# A nanobody against a rhodanese-like domain

The surface the binder covers is formed by two helices and their adjoining loops, and it mixes hydrophobic side chains with histidines and charged residues. It belongs to a rhodanese-like domain-containing protein from Bacillota. All structures and outcomes here are computed, and no experiment backs them.

Target: MGIFSNLFNRTDINTAVEEYRNNPGAYLIDVRTGPEYEAGHIEGSINVPLHSIHFIVNHVRDIEAPLYVYCQSGARSGQATSMIKEMGFKNVKNIGGVNRYKGTLVR

Starting nanobody (VHH): QVQLVESGGGLVQVGGSLRLSCVVSGSVKDMLLMGWYRQAPGKRREMVADIIIRGTAFYAGSVKGRFTISRDNAKKTSYLQMNNVKPEDTGVYYCRLISGKEYWGQGTQVTVSS

Here is the predicted structure of the unmutated complex.
Amino acid sequence: MGIFSNLFNRTDINTAVEEYRNNPGAYLIDVRTGPEYEAGHIEGSINVPLHSIHFIVNHVRDIEAPLYVYCQSGARSGQATSMIKEMGFKNVKNIGGVNRYKGTLVR
Amino acid sequence: QVQLVESGGGLVQVGGSLRLSCVVSGSVKDMLLMGWYRQAPGKRREMVADIIIRGTAFYAGSVKGRFTISRDNAKKTSYLQMNNVKPEDTGVYYCRLISGKEYWGQGTQVTVSS
């Protein structure tokens, strides 16, 4: 049951970004490196690289705020999500990798 | 109402050690992150070390292996153990707290002399 629900779950980055855009209290977090972010990222996202993920508190002080977390391929965003939850943030979604995003990237 | 009071700063010789303390007074909810930042003359304030509520620590590359941050949640205190200090460690060290809001201490001077 979990495998099929995961395949069609809201973890699809394209659906998730639309959800983010329709939720005015939400944050979109790009946990890739600074150079990766500068080369192209989803519009509206904030770059908080995984190895400095605790700096998210400089951008988001409300632990109830919905956070949508992505990376390049999905691995780093999972680790980042786990660490952000450990910090006490309550509404954190791992939306996977930007490599599967069908929209336009900005610089 | 909430105050952060640093102590332990002063003069230390190159290669020596110094221990900084920061005590949080006043009523705070969830001390999400406690940290130490520093500012040298003519430079921007930079992160030295941060420690989150569950104890994971993060360090600036320039101090990793030499400095250790710790926290005592019952005493609402963070500590920065500075070992093998270098001239570039000279600066004003500020305690930082994230607890719903961001709070800063007044700073304590650390001066590394040869």
């Amino acid at each position: 049951m979990g495998i099929f629900s995961n395949l069609f779950n809201r973890t699809d980055i394209n659906t998730a970004v639309e959800e983010y855009r329709n939720n005015p209290g939400a944050y979109l977090i790009d946990v890739r490196t600074g150079p990766e972010y500068e080369a192209g990222h989803i519009e509206g996202s904030i770059n908080v690289p995984l190895h400095s993920i605790h700096f998210i508190v400089n951008h988001v002080r409300d632990i109830e705020a919905p956070l949508y977390v992505y990376c390049q391929s999905g691995a780093r965003s999972g680790q980042a999500t786990s660490m952000i939850k450990e910090m006490g943030f309550k509404n954190v979604k791992n939306i996977g990798g930007v490599n599967r995003y069908k929209g336009t990237l900005v610089r | 109402q909430v105050q952060l009071v640093e102590s332990g700063g002063g003069l230390v010789q190159v290669g020596g050690s110094l221990r900084l303390s920061c005590v949080v007074s006043g009523s705070v909810k969830d001390m999400l992150l406690m940290g130490w930042y520093r500012q040298a003359p003519g430079k921007r304030r930079e992160m030295v070390a941060d420690i989150i509520i569950r104890g994971t620590a993060f360090y600036a590359g320039s101090v990793k292996g030499r400095f250790t941050i710790s926290r005592d949640n019952a005493k609402k205190t963070s500590y920065l153990q500075m070992n093998n200090v270098k001239p570039e460690d000279t600066g004003v060290y500020y305690c930082r707290l994230i607890s719903g809001k961001e709070y800063w201490g007044q700073g304590t001077q650390v001066t590394v002399s040869s």

Numbering is sequential along each chain, not by an antibody scheme. Every substitution is in the nanobody, and each variant is built on the running best and compared with it. At first that is the starting design, which the modelling cannot place on the target with confidence.

## The binder's CDR loops

Problem: Aspartate 50 in CDR2 has no established contacts. What follows from changing it to asparagine?

Solution: Predicted binding is reduced. Placement remains uncertain, so no contact explains the cost of removing this charge.

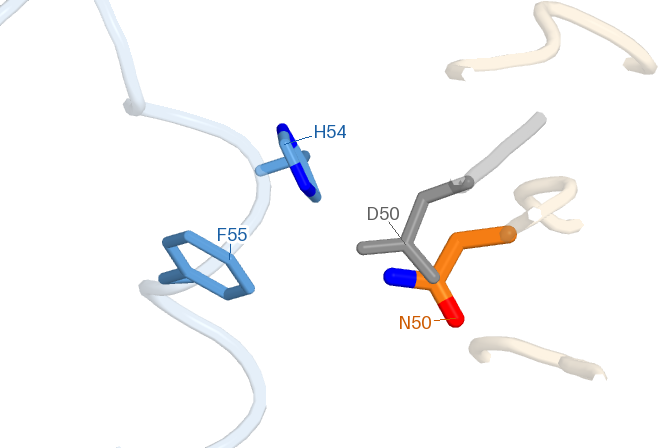
Aspartate 50 to asparagine near target His54 and Phe55, with the old side chain gray, the new one orange and target residues blue. The close-ups each come from a single predicted structure, whose polar contacts are dashed; a bond that most other predictions lack is treated as absent in the text.

Problem: What about isoleucine 52 to asparagine, another CDR2 position with no known partner?

Solution: Predicted affinity falls, and the binder still has no settled position. Hydrophobic character may matter here.

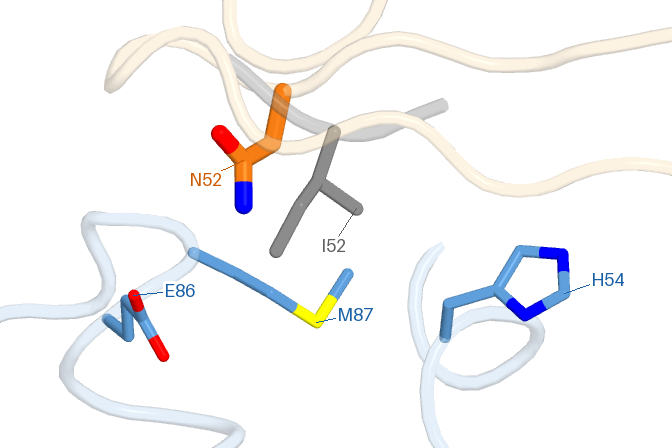
Isoleucine 52 to asparagine, with target His54, Glu86 and Met87.

Problem: Take leucine 32 to tyrosine in CDR1, with glycine 100 to valine and glutamate 102 to asparagine in CDR3. None has a defined contact. How does the combination fare?

Solution: It is expected to hurt binding. No reliable complex emerges, and the substitutions cannot be judged separately.

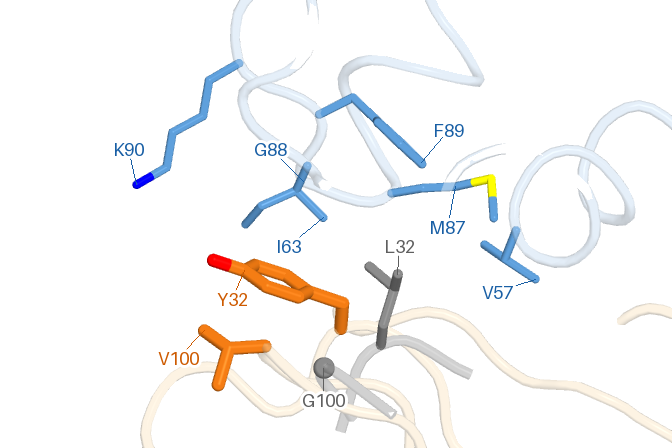
Leucine 32 to tyrosine and glycine 100 to valine, with target Val57, Ile63 and Met87 through Lys90.

Problem: From the same unplaced start, what do leucine 32 to asparagine, isoleucine 52 to tyrosine and glycine 100 to tyrosine do together?

Solution: The predicted effect is negative. The interface stays undefined, leaving the cause open.

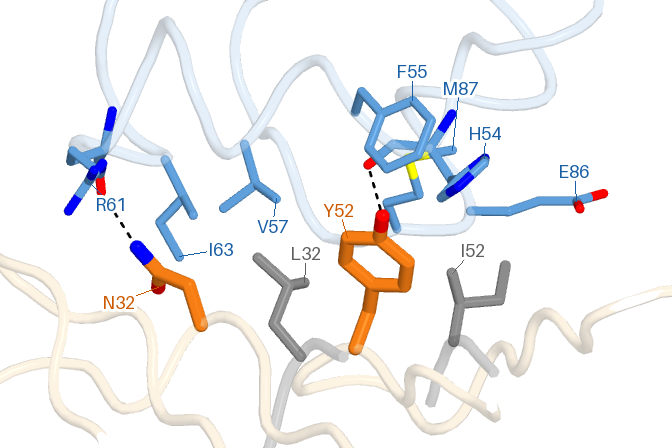
Isoleucine 52 to tyrosine and leucine 32 to asparagine, with target residues including His54, Val57 and Met87.

Problem: Phenylalanine 58 in CDR2 also lacks an assigned partner. What if it becomes asparagine?

Solution: This is predicted to impair binding. The aromatic ring may be useful, though the model is too uncertain to show where.

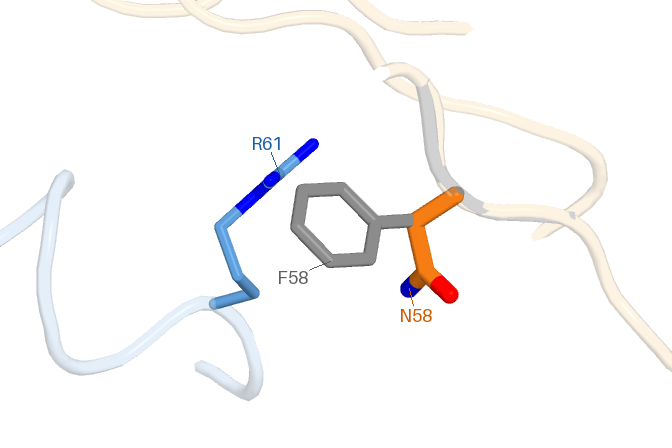
Phenylalanine 58 to asparagine near target Arg61, with the old binder overlaid on the new pose.

## CDR2 position 54

Problem: The binder's arginine 54 has no dependable contacts. What does histidine do in its place?

Solution: Predicted binding is essentially unchanged. The histidine does rest against target Gly88, but that apparently adds little, and the starting design remains the running best.

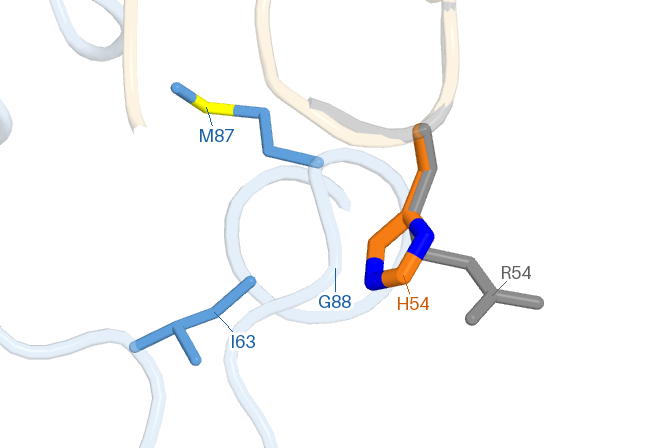
Arginine 54 to histidine, with target Ile63, Met87 and Gly88 and the old binder overlaid on the new pose.

Problem: And if that same arginine 54 becomes glycine?

Solution: Predicted affinity rises, making this the running best. Gly54 forms a backbone-to-backbone hydrogen bond with target Met87. Lacking a side chain, glycine probably lets the loop approach or bend in a way that arginine and histidine do not.

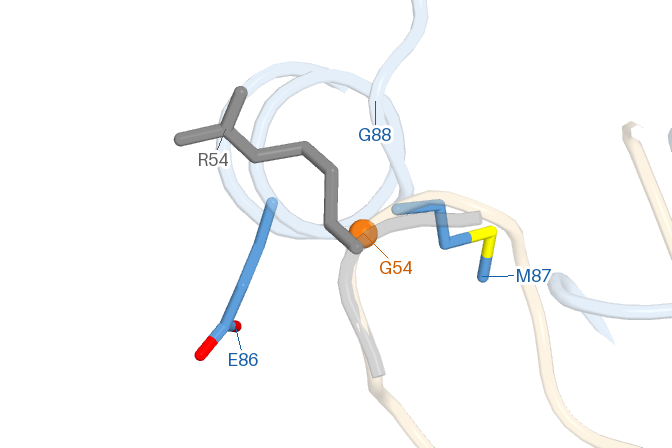
Arginine 54 to glycine, with target Glu86, Met87 and Gly88 and the old binder overlaid on the new pose.

## The target's helices and the loop around Ile63

Problem: Aspartate 30 in CDR1 now lies against target Ile63. What happens with aspartate 30 to tryptophan?

Solution: Predicted binding is reduced, and the binder can no longer be placed reliably. A large ring might seem suited to an isoleucine, but there may be too little room.

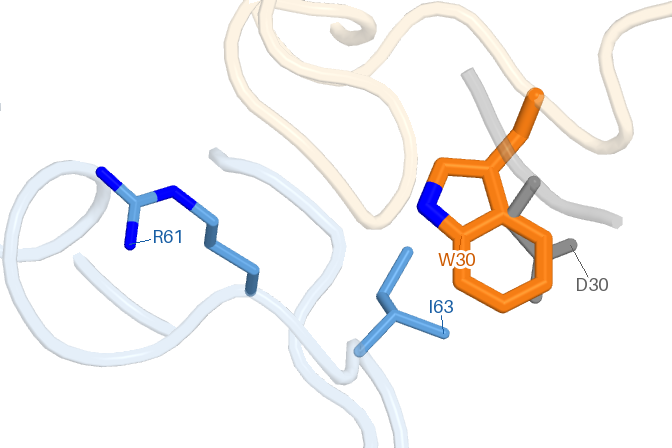
Aspartate 30 to tryptophan, with target Arg61 and Ile63.

Problem: On the target, the binder's Ile53 touches Ile63, its Phe58 rests on His54 and Met87, and its Gly100 grazes Arg61. What comes of isoleucine 53 to glycine, phenylalanine 58 to tryptophan and glycine 100 to arginine?

Solution: Predicted affinity rises sharply, and all three pass into the running best. The binder shifts. Trp58 packs against target Ile53, His54 and Met83 and hydrogen-bonds to the backbone of target His51, while binder Leu33 gains contact with target His54. Gly53 only brushes target Glu86, and Arg100 only brushes target Arg61. The hydrogen bonds from binder Gly54 to target Met87 and from binder Arg96 to target Asn58 disappear.

Tryptophan, with its broad ring and hydrogen-bond donor, is a plausible contributor, but no variant separates it from the other substitutions.

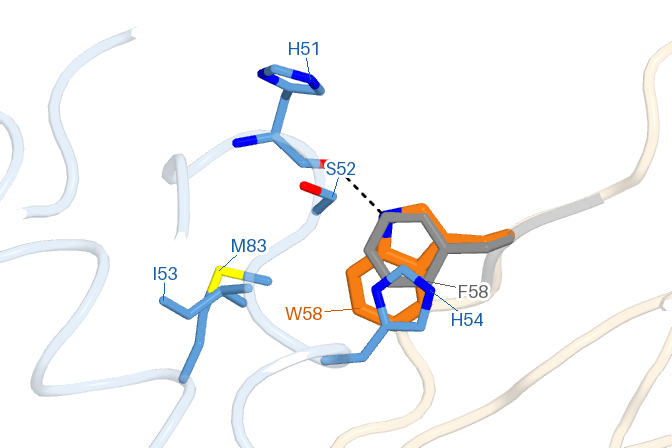
Phenylalanine 58 to tryptophan, with target His51 through His54 and Met83 and the old binder overlaid on the new pose.

Problem: Leucine 32 sits against target Val57, Arg61 and Phe89. How does serine do there?

Solution: Predicted affinity falls steeply. Ser32 merely skims target Glu86 and Met87, while binder Leu33 loses target His54 and binder Ile98 loses target Arg61. Other binder residues find partners: Ile52 meets target Glu86, Arg96 hydrogen-bonds to target Asn58, and Arg100 forms a salt bridge with target Glu64. These evidently cannot replace leucine's coverage of a largely hydrophobic patch.

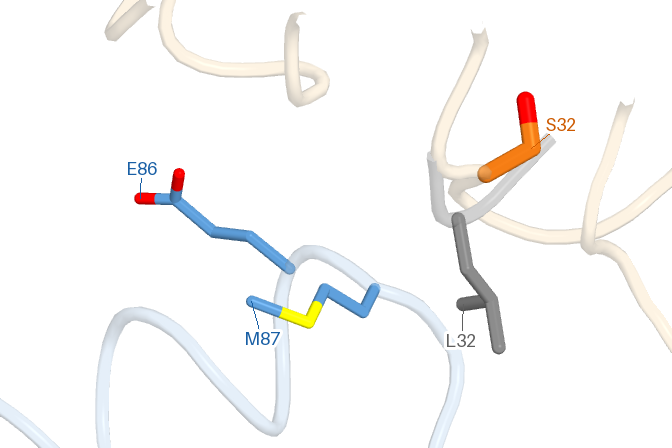
Leucine 32 to serine, with target Glu86 and Met87 and the old binder overlaid on the new pose.

Problem: Binder Asp30 contacts target Ile63, Leu33 contacts target His54 and Val57, and Ile52 contacts target Met87. What is the effect of aspartate 30 to serine, leucine 33 to phenylalanine and isoleucine 52 to tyrosine?

Solution: The predicted effect is strongly negative, and no trustworthy placement survives. The added rings may crowd the helices, though no single substitution can be blamed.

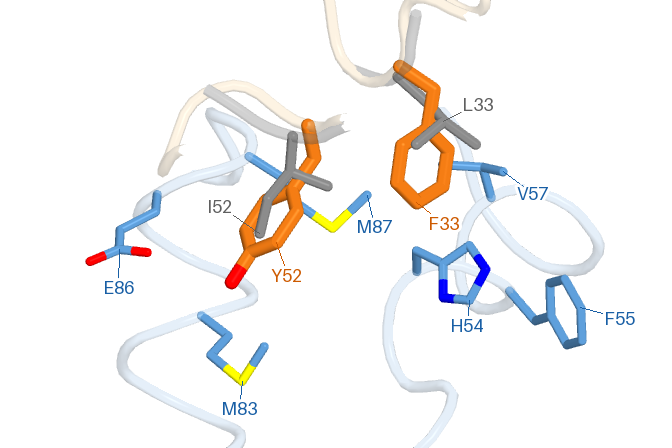
Isoleucine 52 to tyrosine and leucine 33 to phenylalanine, with target residues including His54, Val57 and Met87, the variant overlaid on the earlier pose.

Problem: Isoleucine 52 rests on target Met87. What about valine, one carbon smaller?

Solution: This is predicted to impair binding severely. Val52 still touches Met87, and hydrogen bonds form from binder Asp50 to target His54 and from binder Arg96 to target Asn58. However, binder Leu32 leaves target Phe89. The shorter side chain may change how the binder sits, disturbing packing some distance away.

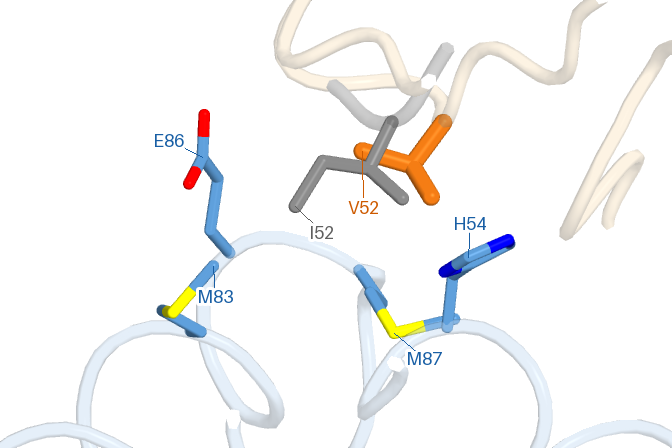
Isoleucine 52 to valine, with target His54, Met83, Glu86 and Met87.

Problem: Aspartate 30 still lies against target Ile63. What does aspartate 30 to serine do alone?

Solution: Predicted binding is improved, and this variant becomes the running best. Ser30 has only slight contact with Ile63, while binder Ile52 now also reaches target Met83. A small, neutral residue probably suits this hydrophobic neighbour better than a charge or a bulky tryptophan. The earlier loss with Ser30 therefore likely came from the accompanying aromatic substitutions.

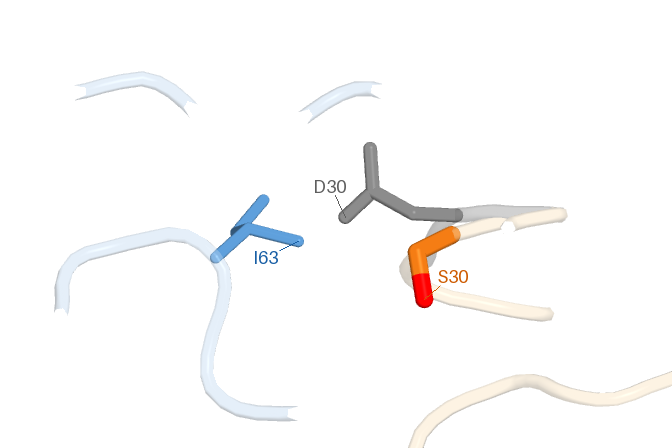
Aspartate 30 to serine, with target Ile63.

## The target's methionines and Arg61

Problem: Isoleucine 52 now spans target Met83 and Met87. What happens with its isomer, leucine?

Solution: Predicted affinity drops sharply. Leu52 keeps Met87 but trades Met83 for target Glu86. Binder Thr56 likewise leaves Met83 and hydrogen-bonds to Glu86, and binder Leu32 picks up target Ile63. Since size and hydrophobicity are preserved, isoleucine's particular branching seems to be what holds CDR2 against Met83.

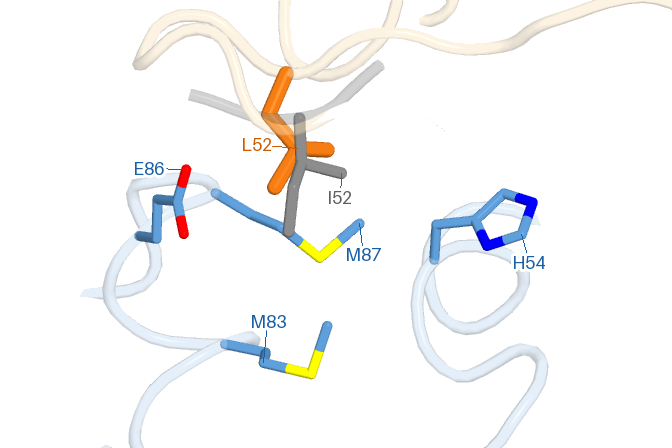
Isoleucine 52 to leucine, with target His54, Met83, Glu86 and Met87.

Problem: Lysine 101 in CDR3 just reaches target Arg61. What does tryptophan do there?

Solution: Predicted affinity stays about level, so the running best stands. Trp101 is equally marginal against Arg61, suggesting that this position lies outside the main interface.

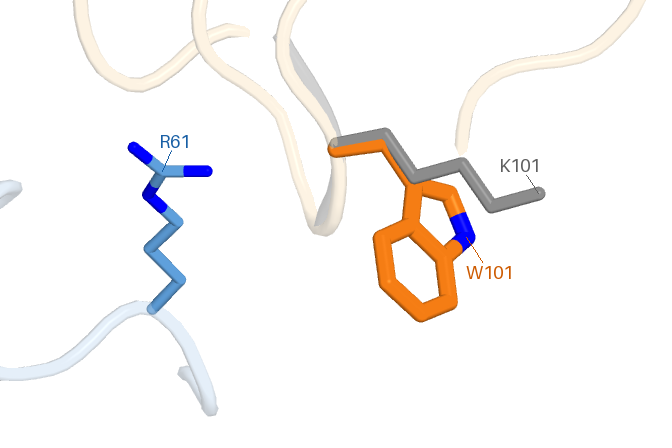
Lysine 101 to tryptophan, with target Arg61.

Problem: Binder Leu32 contacts target Val57, Arg61, Met87 and Phe89, Ile52 lies on the target's Met83 and Met87, and Arg100 grazes target Arg61. How do leucine 32 to arginine, isoleucine 52 to leucine and arginine 100 to glycine fare?

Solution: They are expected to hurt binding badly, and the complex becomes uncertain. Leu52 was already costly alone. A positive charge on the hydrophobic patch beside Arg61 may add to the damage, but its share is unknown.

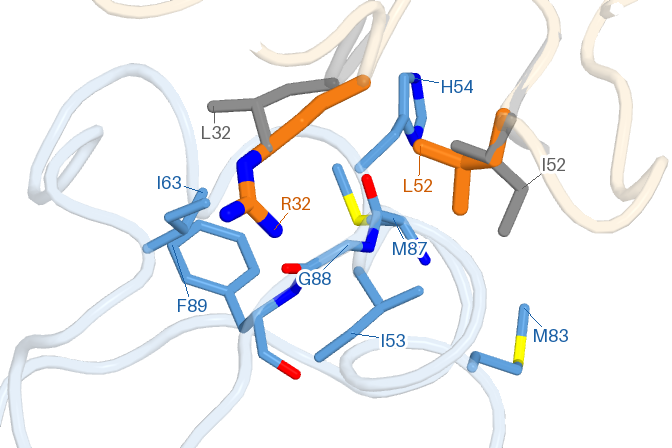
Leucine 32 to arginine and isoleucine 52 to leucine, with target residues including Met83, Met87 and Phe89, the variant overlaid on the earlier pose.

Problem: Binder Gly53 brushes target Glu86, while Ser99 and Glu102 brush target Arg61. What follows from glycine 53 to glutamine, serine 99 to asparagine and glutamate 102 to asparagine?

Solution: Predicted binding is greatly reduced. Gln53 skims target Glu86 and Met87, and both asparagines stay marginal at Arg61. Binder Leu32 gains target Ile63, but Ile52 loses target Met83. A side chain at 53 might displace CDR2, or the lost negative charge near Arg61 might matter; this variant cannot distinguish them.

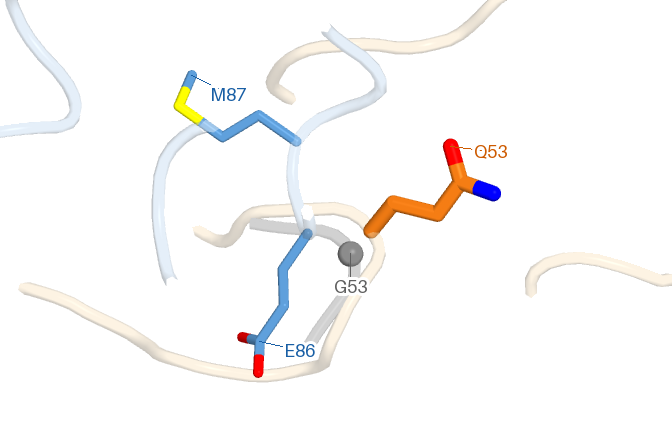
Glycine 53 to glutamine, with target Glu86 and Met87.

Problem: Isoleucine 52 lies against target Met83 and Met87. What about aspartate?

Solution: The predicted effect is strongly negative, leaving no credible placement. A carboxylate is probably a poor match for methionines and may be repelled by nearby target Glu86.

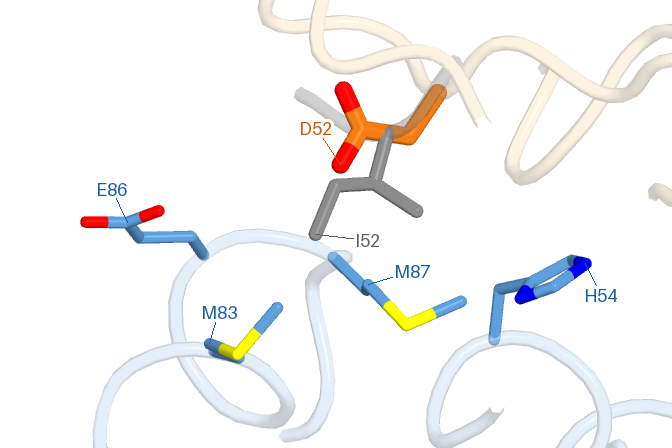
Isoleucine 52 to aspartate, with target His54, Met83, Glu86 and Met87.

## The whole interface

The best design overall carries aspartate 30 to serine, isoleucine 53 to glycine, arginine 54 to glycine, phenylalanine 58 to tryptophan and glycine 100 to arginine. Its predicted binding is greatly improved over the start, and its interface is modelled with confidence.

Final nanobody: QVQLVESGGGLVQVGGSLRLSCVVSGSVKSMLLMGWYRQAPGKRREMVADIIGGGTAWYAGSVKGRFTISRDNAKKTSYLQMNNVKPEDTGVYYCRLISRKEYWGQGTQVTVSS

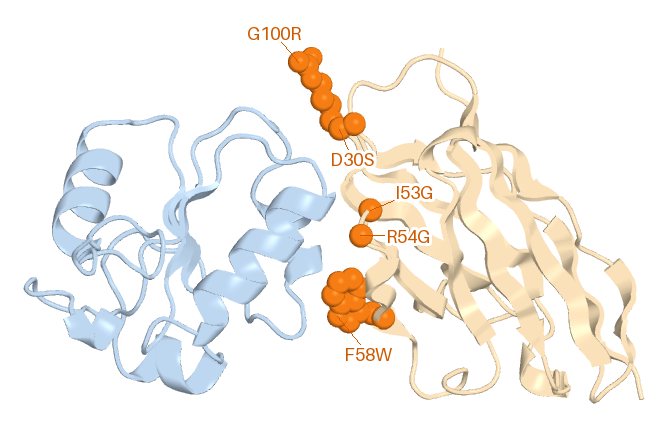
The final complex, with the target pale blue, the binder pale orange and side chains that differ from the start as orange spheres.

The predictions favor well-fitted hydrophobic packing across the target's helices. Binder position 52 wants isoleucine on target Met83 and Met87, where even valine and leucine do poorly. Position 32 favors leucine over target Val57, Arg61, Met87 and Phe89. Tryptophan at 58 covers target Ile53, His54 and Met83 and bonds to the His51 backbone, though its benefit is seen only in combination. In support, binder Leu33 meets target His54 and Val57, Asp50 meets target His54, Thr56 meets target Met83, and Ile98 meets target Val57 and Arg61.

Around this core, the predictions favor small binder residues: serine at 30, glycine at 54 and, less certainly, glycine at 53. They argue against bulk at 30, polar or charged side chains at 32 and 52, and giving up packing on the target's Met83 or Phe89 in exchange for hydrogen bonds or a salt bridge elsewhere.